A phenylalanine on a β-strand, with a second phenylalanine and a tyrosine nearby, marks the binding site on the target, a NUDIX domain-containing protein from Phenylobacterium. The binder is a helical minibinder of 77 residues.

Target sequence: MRERLTARVLLFDPQGRLLLVRGRATPDAELSFWFTVGGGVDPGETLEAGALREVAEETGFTAVELGPVVWERASVFTLADGETVILKESYFVARCPGGDPSRAAWEPHEVVLMDDIRWWEIEEIAAAEEMIYPERLRELLPDIVAGRLPATPLEISVEV

Starting binder: MKKELKKFLEKVKDPKTLENIMAYAVFSAYLFGIDLDKFLKKMRKDKNVRKIFDKYSKEEKEEALKEAKKLVEELIK

Structure prediction before any mutation:
């Protein structure tokens, strides 16, 4: 069974706001969803290095204080031949000085599917009707903001 | 994420064909760990996606989905 490793980052500014990126189902869809910065870990790269690289690529932020992994999420992607890939995400908590994220490192084709990035207030996330990933983010985020981190990463998968 | 997205967009050019819309759906489900069936259900209700889907039979949509899965499988190998 194949695995795909992804590093995700719960990136907070000094005001306790969380950075989220908006994706769309297709370039022309009205359907959109919000997710944390992050992406696939490269061969030979640690989870930590991948997390920092993805933050820099997606935001331009390099003054990032990377904390521990707080959540693990797994999902299954089924190939055409019926074989599966396990999609494994590790979620770091992190802090930065804040400011406006820069899309300067975004290539033109990246903006086809990802068309917004901004800071969200925690109360704004709690009230949102938009799709926000991971599925349990709203439920679990208050503990993270309060500094009540799990002793070991919490398993947050909804389908395994 | 940049490398996977770049490879996908080199293969999938016109988002308005049935085949390419299915490819976008499958690839997005892969990238973000979203349940594909649940995602497709929401897409079928999307105002702009429905305009394309409504032109095709159930069988045509199922075949396009099958081909989209093959395309994404090749890209992630």
């Amino acid at each position: 069974m194949r695995e795909r490793l992804t590093a995700r980052v719960l990136l907070f500014d000094p005001q306790g706001r969380l950075l989220l990126v908006r994706g769309r189902a297709t370039p022309d869809a009205e359907l959109s969803f919000w997710f944390t910065v992050g992406g696939g870990v490269d061969p030979g790269e640690t989870l930590e290095a991948g997390a920092l690289r993805e933050v820099a690529e997606e935001t331009g932020f390099t003054a990032v204080e990377l904390g521990p992994v707080v959540w693990e999420r797994a999902s299954v992607f089924t190939l055409a031949d019926g074989e599966t890939v396990i999609l494994k995400e590790s979620y770091f908590v992190a802090r930065c000085p804040g400011g406006d994220p820069s899309r300067a490192a975004w290539e033109p084709h990246e903006v086809v599917l990802m068309d917004d990035i901004r800071w969200w207030e925690i109360e704004e996330i709690a009230a949102a009707e938009e799709m926000i990933y991971p599925e349990r983010l709203r439920e679990l985020l208050p503990d993270i903001v309060a500094g009540r981190l799990p002793a070991t990463p919490l398993e947050i998968s909804v389908e395994v | 994420m940049k490398k996977e997205l770049k490879k996908f967009l080199e293969k999938v050019k016109d988002p308005k064909t049935l085949e390419n819309i299915m490819a976008y759906a499958v690839f997005s489900a892969y990238l973000f760990g979203i349940d594909l069936d649940k995602f497709l259900k929401k897409m079928r209700k999307d105002k702009n996606v429905r305009k394309i889907f409504d032109k095709y039979s159930k069988e045509e949509k199922e075949e396009a989905l099958k081909e989209a899965k093959k395309l994404v499988e090749e890209l992630i190998k």

Every structure and binding change here is a computational prediction, not an observation. Each mutant is made from, and compared with, the best design so far, called the parent. Mutations always refer to the binder.

## Mutant 1

G33M and I34Y alter a loop where G33 hydrogen-bonds through its backbone to target R73 and I34 contacts target F33 and Y133. K70V replaces a helix 5 contact with target A80. The mutant's affinity is estimated to be lower than the parent's. M33 spreads across target R73 to S75, Y34 loses target F33, and V70 loses contact. The binder shifts, perhaps to accommodate the bulkier loop.

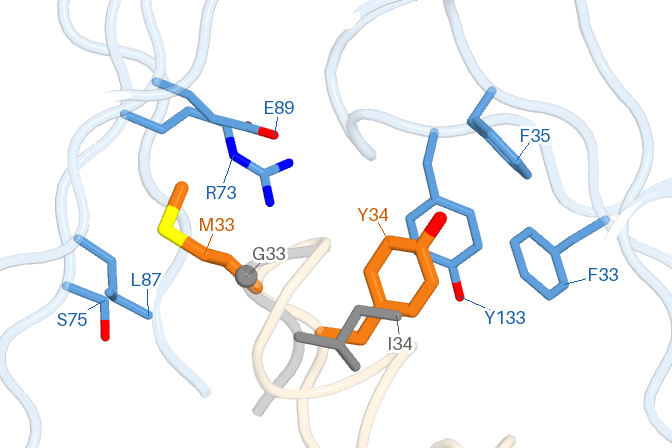
G33M and I34Y (old side chains gray, new orange) with target F33, R73 and Y133 (blue). Here and below, any dashes link polar atoms that lie close in one sampled model; the text goes by what most predictions agree on, which may be fewer bonds.

## Mutant 2

K2N changes a helix 1 lysine touching target E57, A105 and E110, while K47D and V49F change helix 4 contacts with target E30 and A29, respectively. The target is expected to find this an essentially unchanged partner, and the parent stays. All three positions lose close packing, suggesting that their original contacts contribute little.

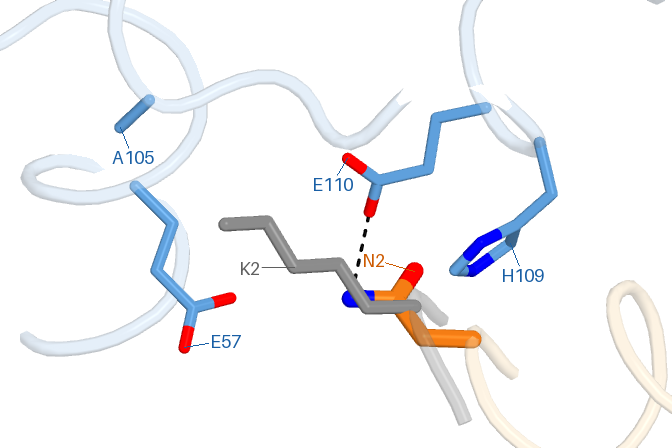
K2N with target E57, A105, H109 and E110.

## Mutant 3

F32W enlarges a helix 2 residue lying against target F33 and F35. K16L and D35Y alter loop residues with little or no contact. The mutant shows poorer predicted binding. L16 and Y35 gain contacts and W32 adds target M114, but binder M1 loses that same partner. Tryptophan may crowd this patch.

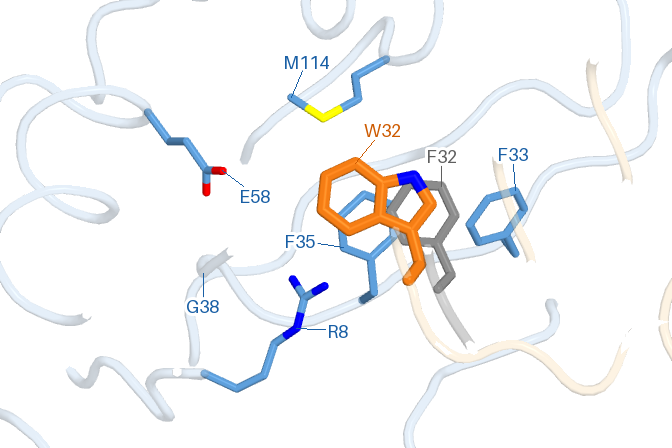
F32W with target F33, F35 and M114.

## Mutant 4

D46L removes a loop aspartate that hydrogen-bonds to the backbone of target E30 and L31. K2R and K70E change lysines beside target E57 and A80, respectively. Modelled recognition of the target is poorer than in the parent. The binder docks differently, with positions 2 and 46 disengaged. One plausible cause is that a leucine side chain cannot accept hydrogen bonds.

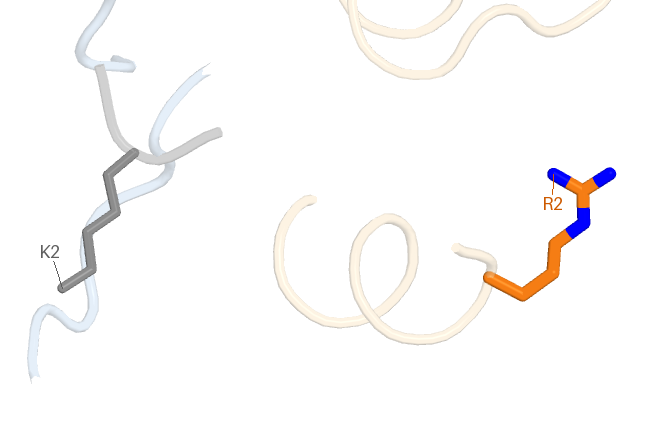
K2R, with the old binder laid onto the new pose.

## Mutant 5

E4D shortens a helix 1 residue salt-bridged to target R4, and K42M changes a helix 3 contact with target L31 and M131. Estimated affinity is close to that of the parent, which is retained. D4 keeps the salt bridge and M42 still meets target M131, so both probably do much the same job as before.

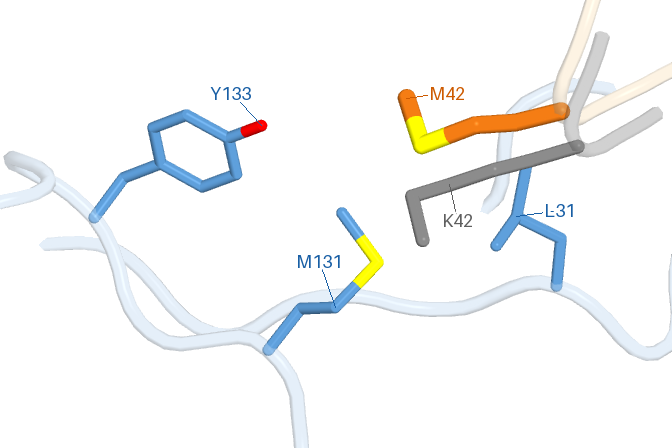
K42M with target L31, M131 and Y133.

## Mutant 6

M1Q replaces the terminal methionine resting on target F35 and M114, and K6V changes a helix 1 residue that grazes target H109. The target is predicted to find this a far looser partner. V6 contacts target H109, but Q1 loses the methionine's contacts, and binder K3 loses its salt bridge to target D42. Glutamine may be too polar for this hydrophobic spot.

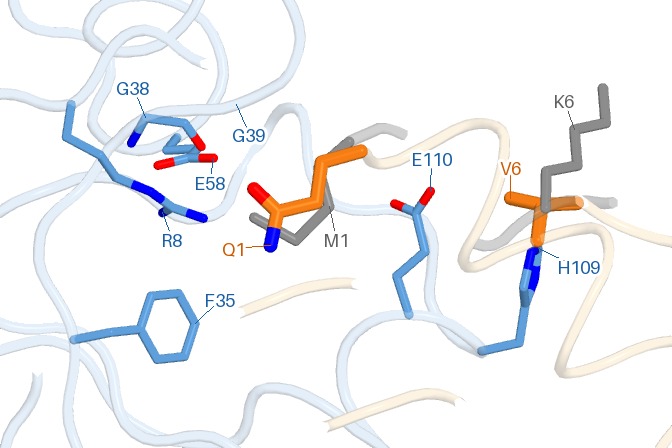
M1Q and K6V with target F35, E58 and H109.

## Mutant 7

S28K in helix 2 and I76M in helix 5 change residues that only brush the target, near its A25 and L79, respectively. The mutant shows poorer computed binding. M76 makes no lasting contact, while K28 reaches target F33, L113 and the R24 backbone. Placing a charge among hydrophobic side chains may cost more than these contacts repay.

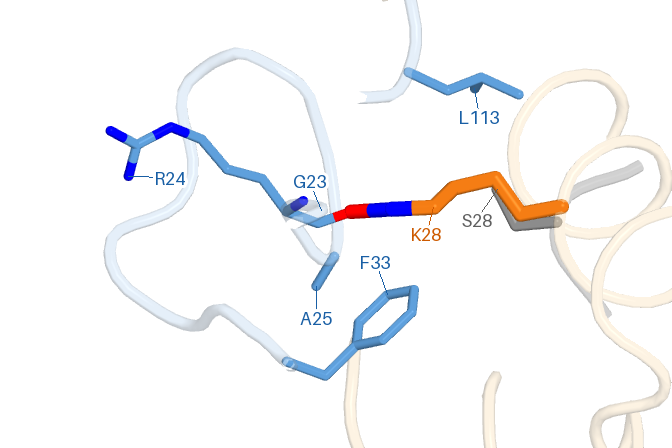
S28K with target R24, F33 and L113.

## Mutant 8

K6R changes the lysine near target H109, and D35E lengthens a loop residue with no stable contact. Predicted recognition is far poorer than in the parent. R6 meets target E107, E35 remains free, and the binder shifts, losing contacts at M1 and K2. The arginine may draw helix 1 out of place, though the contacts hardly explain so large an effect.

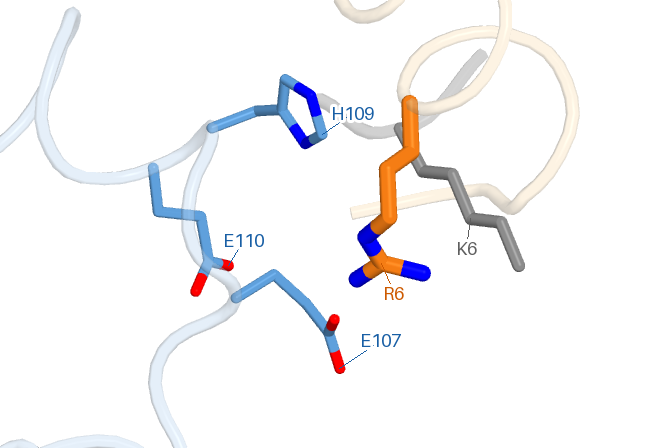
K6R with target E107, H109 and E110.

## Mutant 9

I21V trims a helix 2 residue that grazes target T26. F39Y adds a hydroxyl to a helix 3 ring contacting target A25, L31 and F33. Affinity is estimated to be higher, and this mutant becomes the parent. V21 settles against target T26, and Y39 hydrogen-bonds to the backbone of target R24. Either gain might outweigh the contacts lost at the binder's N-terminus.

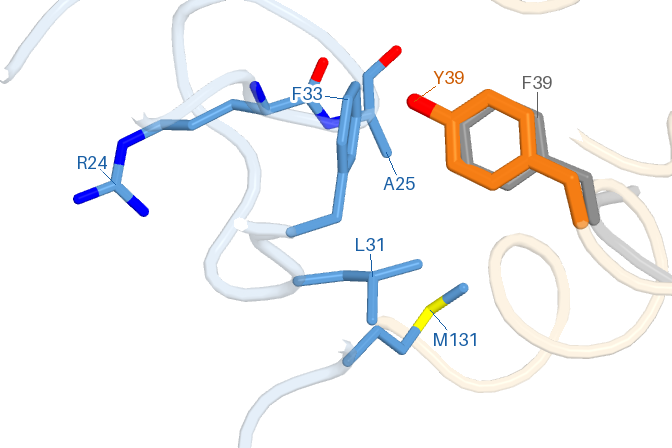
F39Y with target R24, A25 and F33.

## Mutant 10

V21Y enlarges the valine on target T26. Y24F removes the hydroxyl from a helix 2 tyrosine that lies along target A25 to P27 and hydrogen-bonds to the target V112 backbone. The target is expected to find this a much looser partner. F24 keeps most of the packing but cannot form that bond, and Y21 loses contact. Both losses may matter.

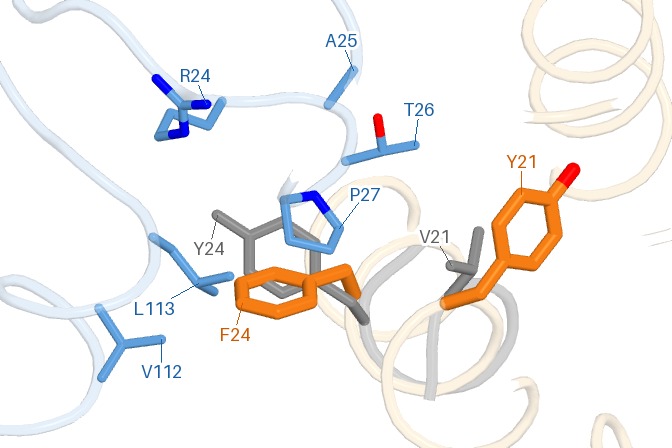
Y24F and V21Y with target T26, P27 and V112.

## Mutant 11

F32W, on target F33, F35, L113 and M114, is now paired with D46F, which replaces the aspartate bonded to target E30 and L31. The mutant shows far poorer predicted binding. Both new rings touch the target, but the hydrogen bonds from binder positions 24, 39 and 46 disappear. Hydrophobic bulk seems a poor substitute for these polar links.

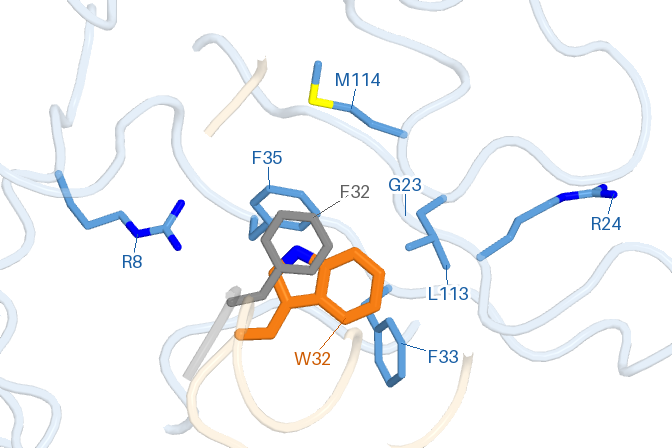
F32W with target G23, F33, F35 and L113.

## Mutant 12

P15S replaces a loop proline touching target D28, and F27W enlarges a helix 2 contact with target H109 and L113. Computed recognition is far poorer than in the parent. Neither new residue holds a contact, and the binder moves. A more flexible loop or an oversized ring could be responsible.

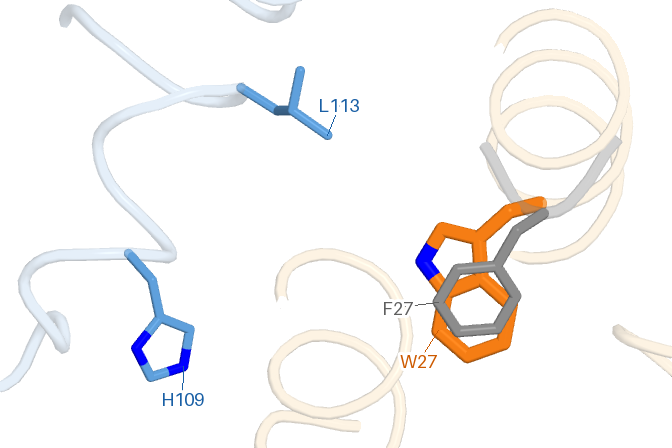
F27W with target H109 and L113.

## Mutant 13

L31A truncates a helix 2 leucine that contacts target H109 and hydrogen-bonds through its backbone to target R4. K47H changes a marginal contact with target E30. Estimated affinity is lower than the parent's. H47 stays marginal, whereas A31 loses both interactions, making the truncation the likelier cause.

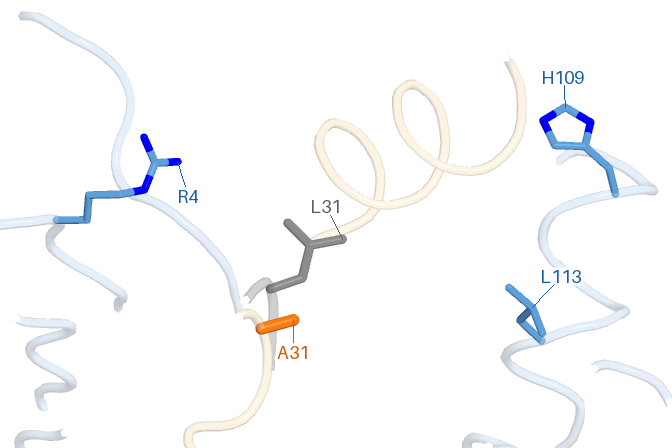
L31A with target R4, H109 and L113.

## Mutant 14

In helix 2, A29S alters a residue grazing target L87, and Y30W enlarges a ring against target R4, F77 and L87. I34T changes the loop contact with target F33 and Y133. The target is predicted to find this a far looser partner. W30 keeps its neighbours and S29 remains peripheral, but T34 loses both aromatic partners, perhaps because it is smaller and more polar.

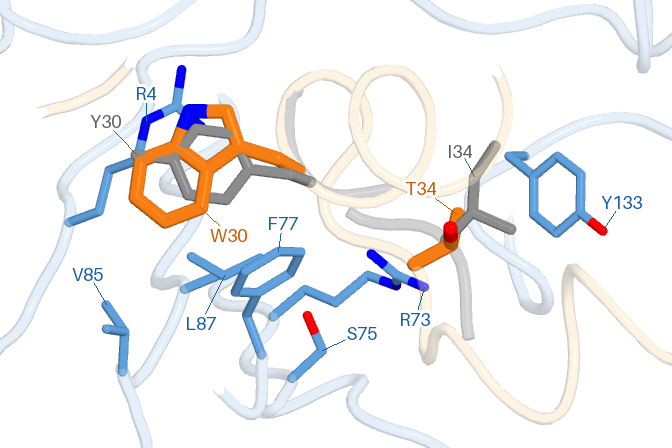
Y30W and I34T with target R4, F77, L87 and Y133.

## Mutant 15

K2L replaces a lysine with no lasting contact in this parent, S28I a serine grazing target L113, and F32L the ring on target F33, F35, L113 and M114. The mutant shows far better predicted binding and becomes the parent. L2 nestles among target E57, E58, A105 and W106, while binder M1 regains target F35. I28 meets target F33, and L32 contacts target F33, F35 and Y133, its backbone bonding to target R73. Branched aliphatic side chains probably fit these surfaces without crowding them, although no single mutation can be credited.

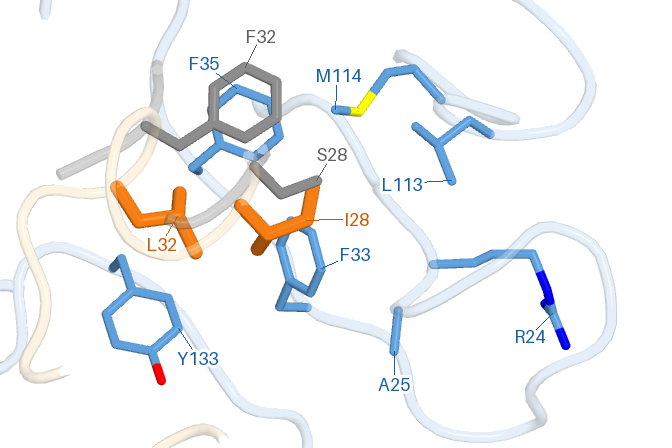
F32L and S28I with target F33, F35 and Y133.

## Mutant 16

L9M changes a helix 1 contact with target H109 and E110, and P15K replaces the proline against target P27 and D28. Modelled recognition is poorer than in the parent. M9 touches target H109 and L113, but K15 disengages, as serine does in mutant 12. Proline's rigid ring may hold this loop against the target.

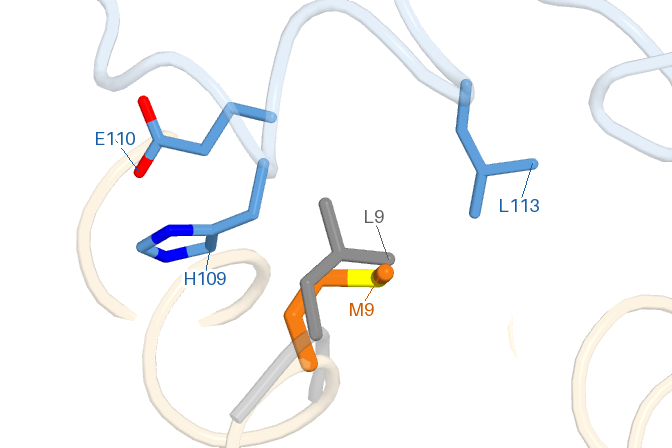
L9M with target H109, E110 and L113.

## Mutant 17

L2Y and L9Y enlarge leucines beside target W106 and H109, respectively. Y30L removes a tyrosine that hydrogen-bonds to target R4 and contacts target F77 and L87. Affinity is estimated to be far lower than the parent's. Y9 keeps its partners, but L30 loses the hydrogen bond. Y2 gains polar contacts while leaving target E57, E58 and W106, suggesting that its ring fits poorly there.

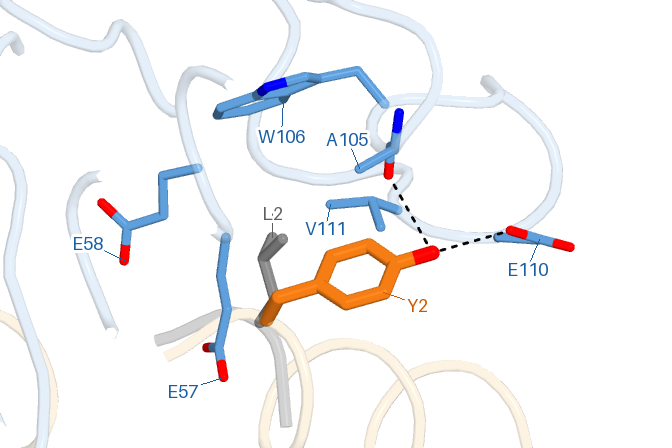
L2Y with target E57, E58, A105, W106 and E110.

## The resulting design

The best design is mutant 15, which carries K2L, I21V, S28I, F32L and F39Y. It is predicted to bind far better than the starting binder, and its interface is modelled with confidence.

Final binder: MLKELKKFLEKVKDPKTLENVMAYAVFIAYLLGIDLDKYLKKMRKDKNVRKIFDKYSKEEKEEALKEAKKLVEELIK

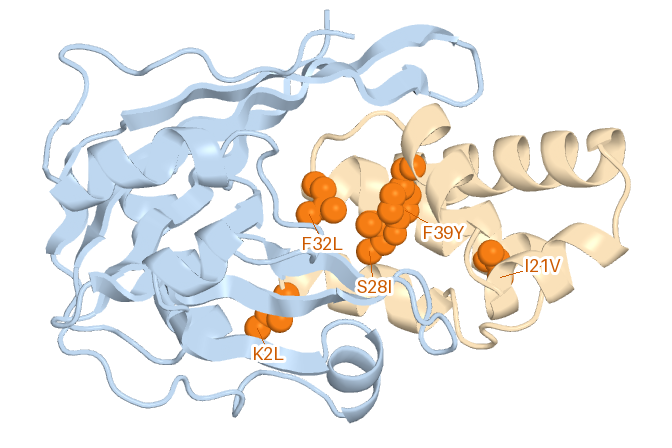
The final complex, with the target pale blue, the binder pale orange and side chains that differ from the start as orange spheres.

Because every mutant combines mutations, preferences at single positions remain inferences. The predictions favor medium-sized hydrophobic side chains over target F33, F35 and Y133, supplied by binder I28, L31, L32 and I34, with glycine kept at binder position 33. They also favor binder M1 and L2 beside target E58 and W106.

Around this core, they favor an acid at binder position 4 and tyrosine at 30 for target R4. Binder P15, V21, Y24 and D46 suit the target loop from A25 to L31, with the aspartate bonding to its backbone. Binder Y39 is retained, but its hydrogen bond is absent from the final interface, leaving its role uncertain.

The predictions disfavor mutants with tryptophan at binder positions 27, 30 or 32, polar replacements at 1, 28 or 34, tyrosine at 2 or 21, or hydrophobic residues at 46. On this target, a close fit appears to count for more than added bulk.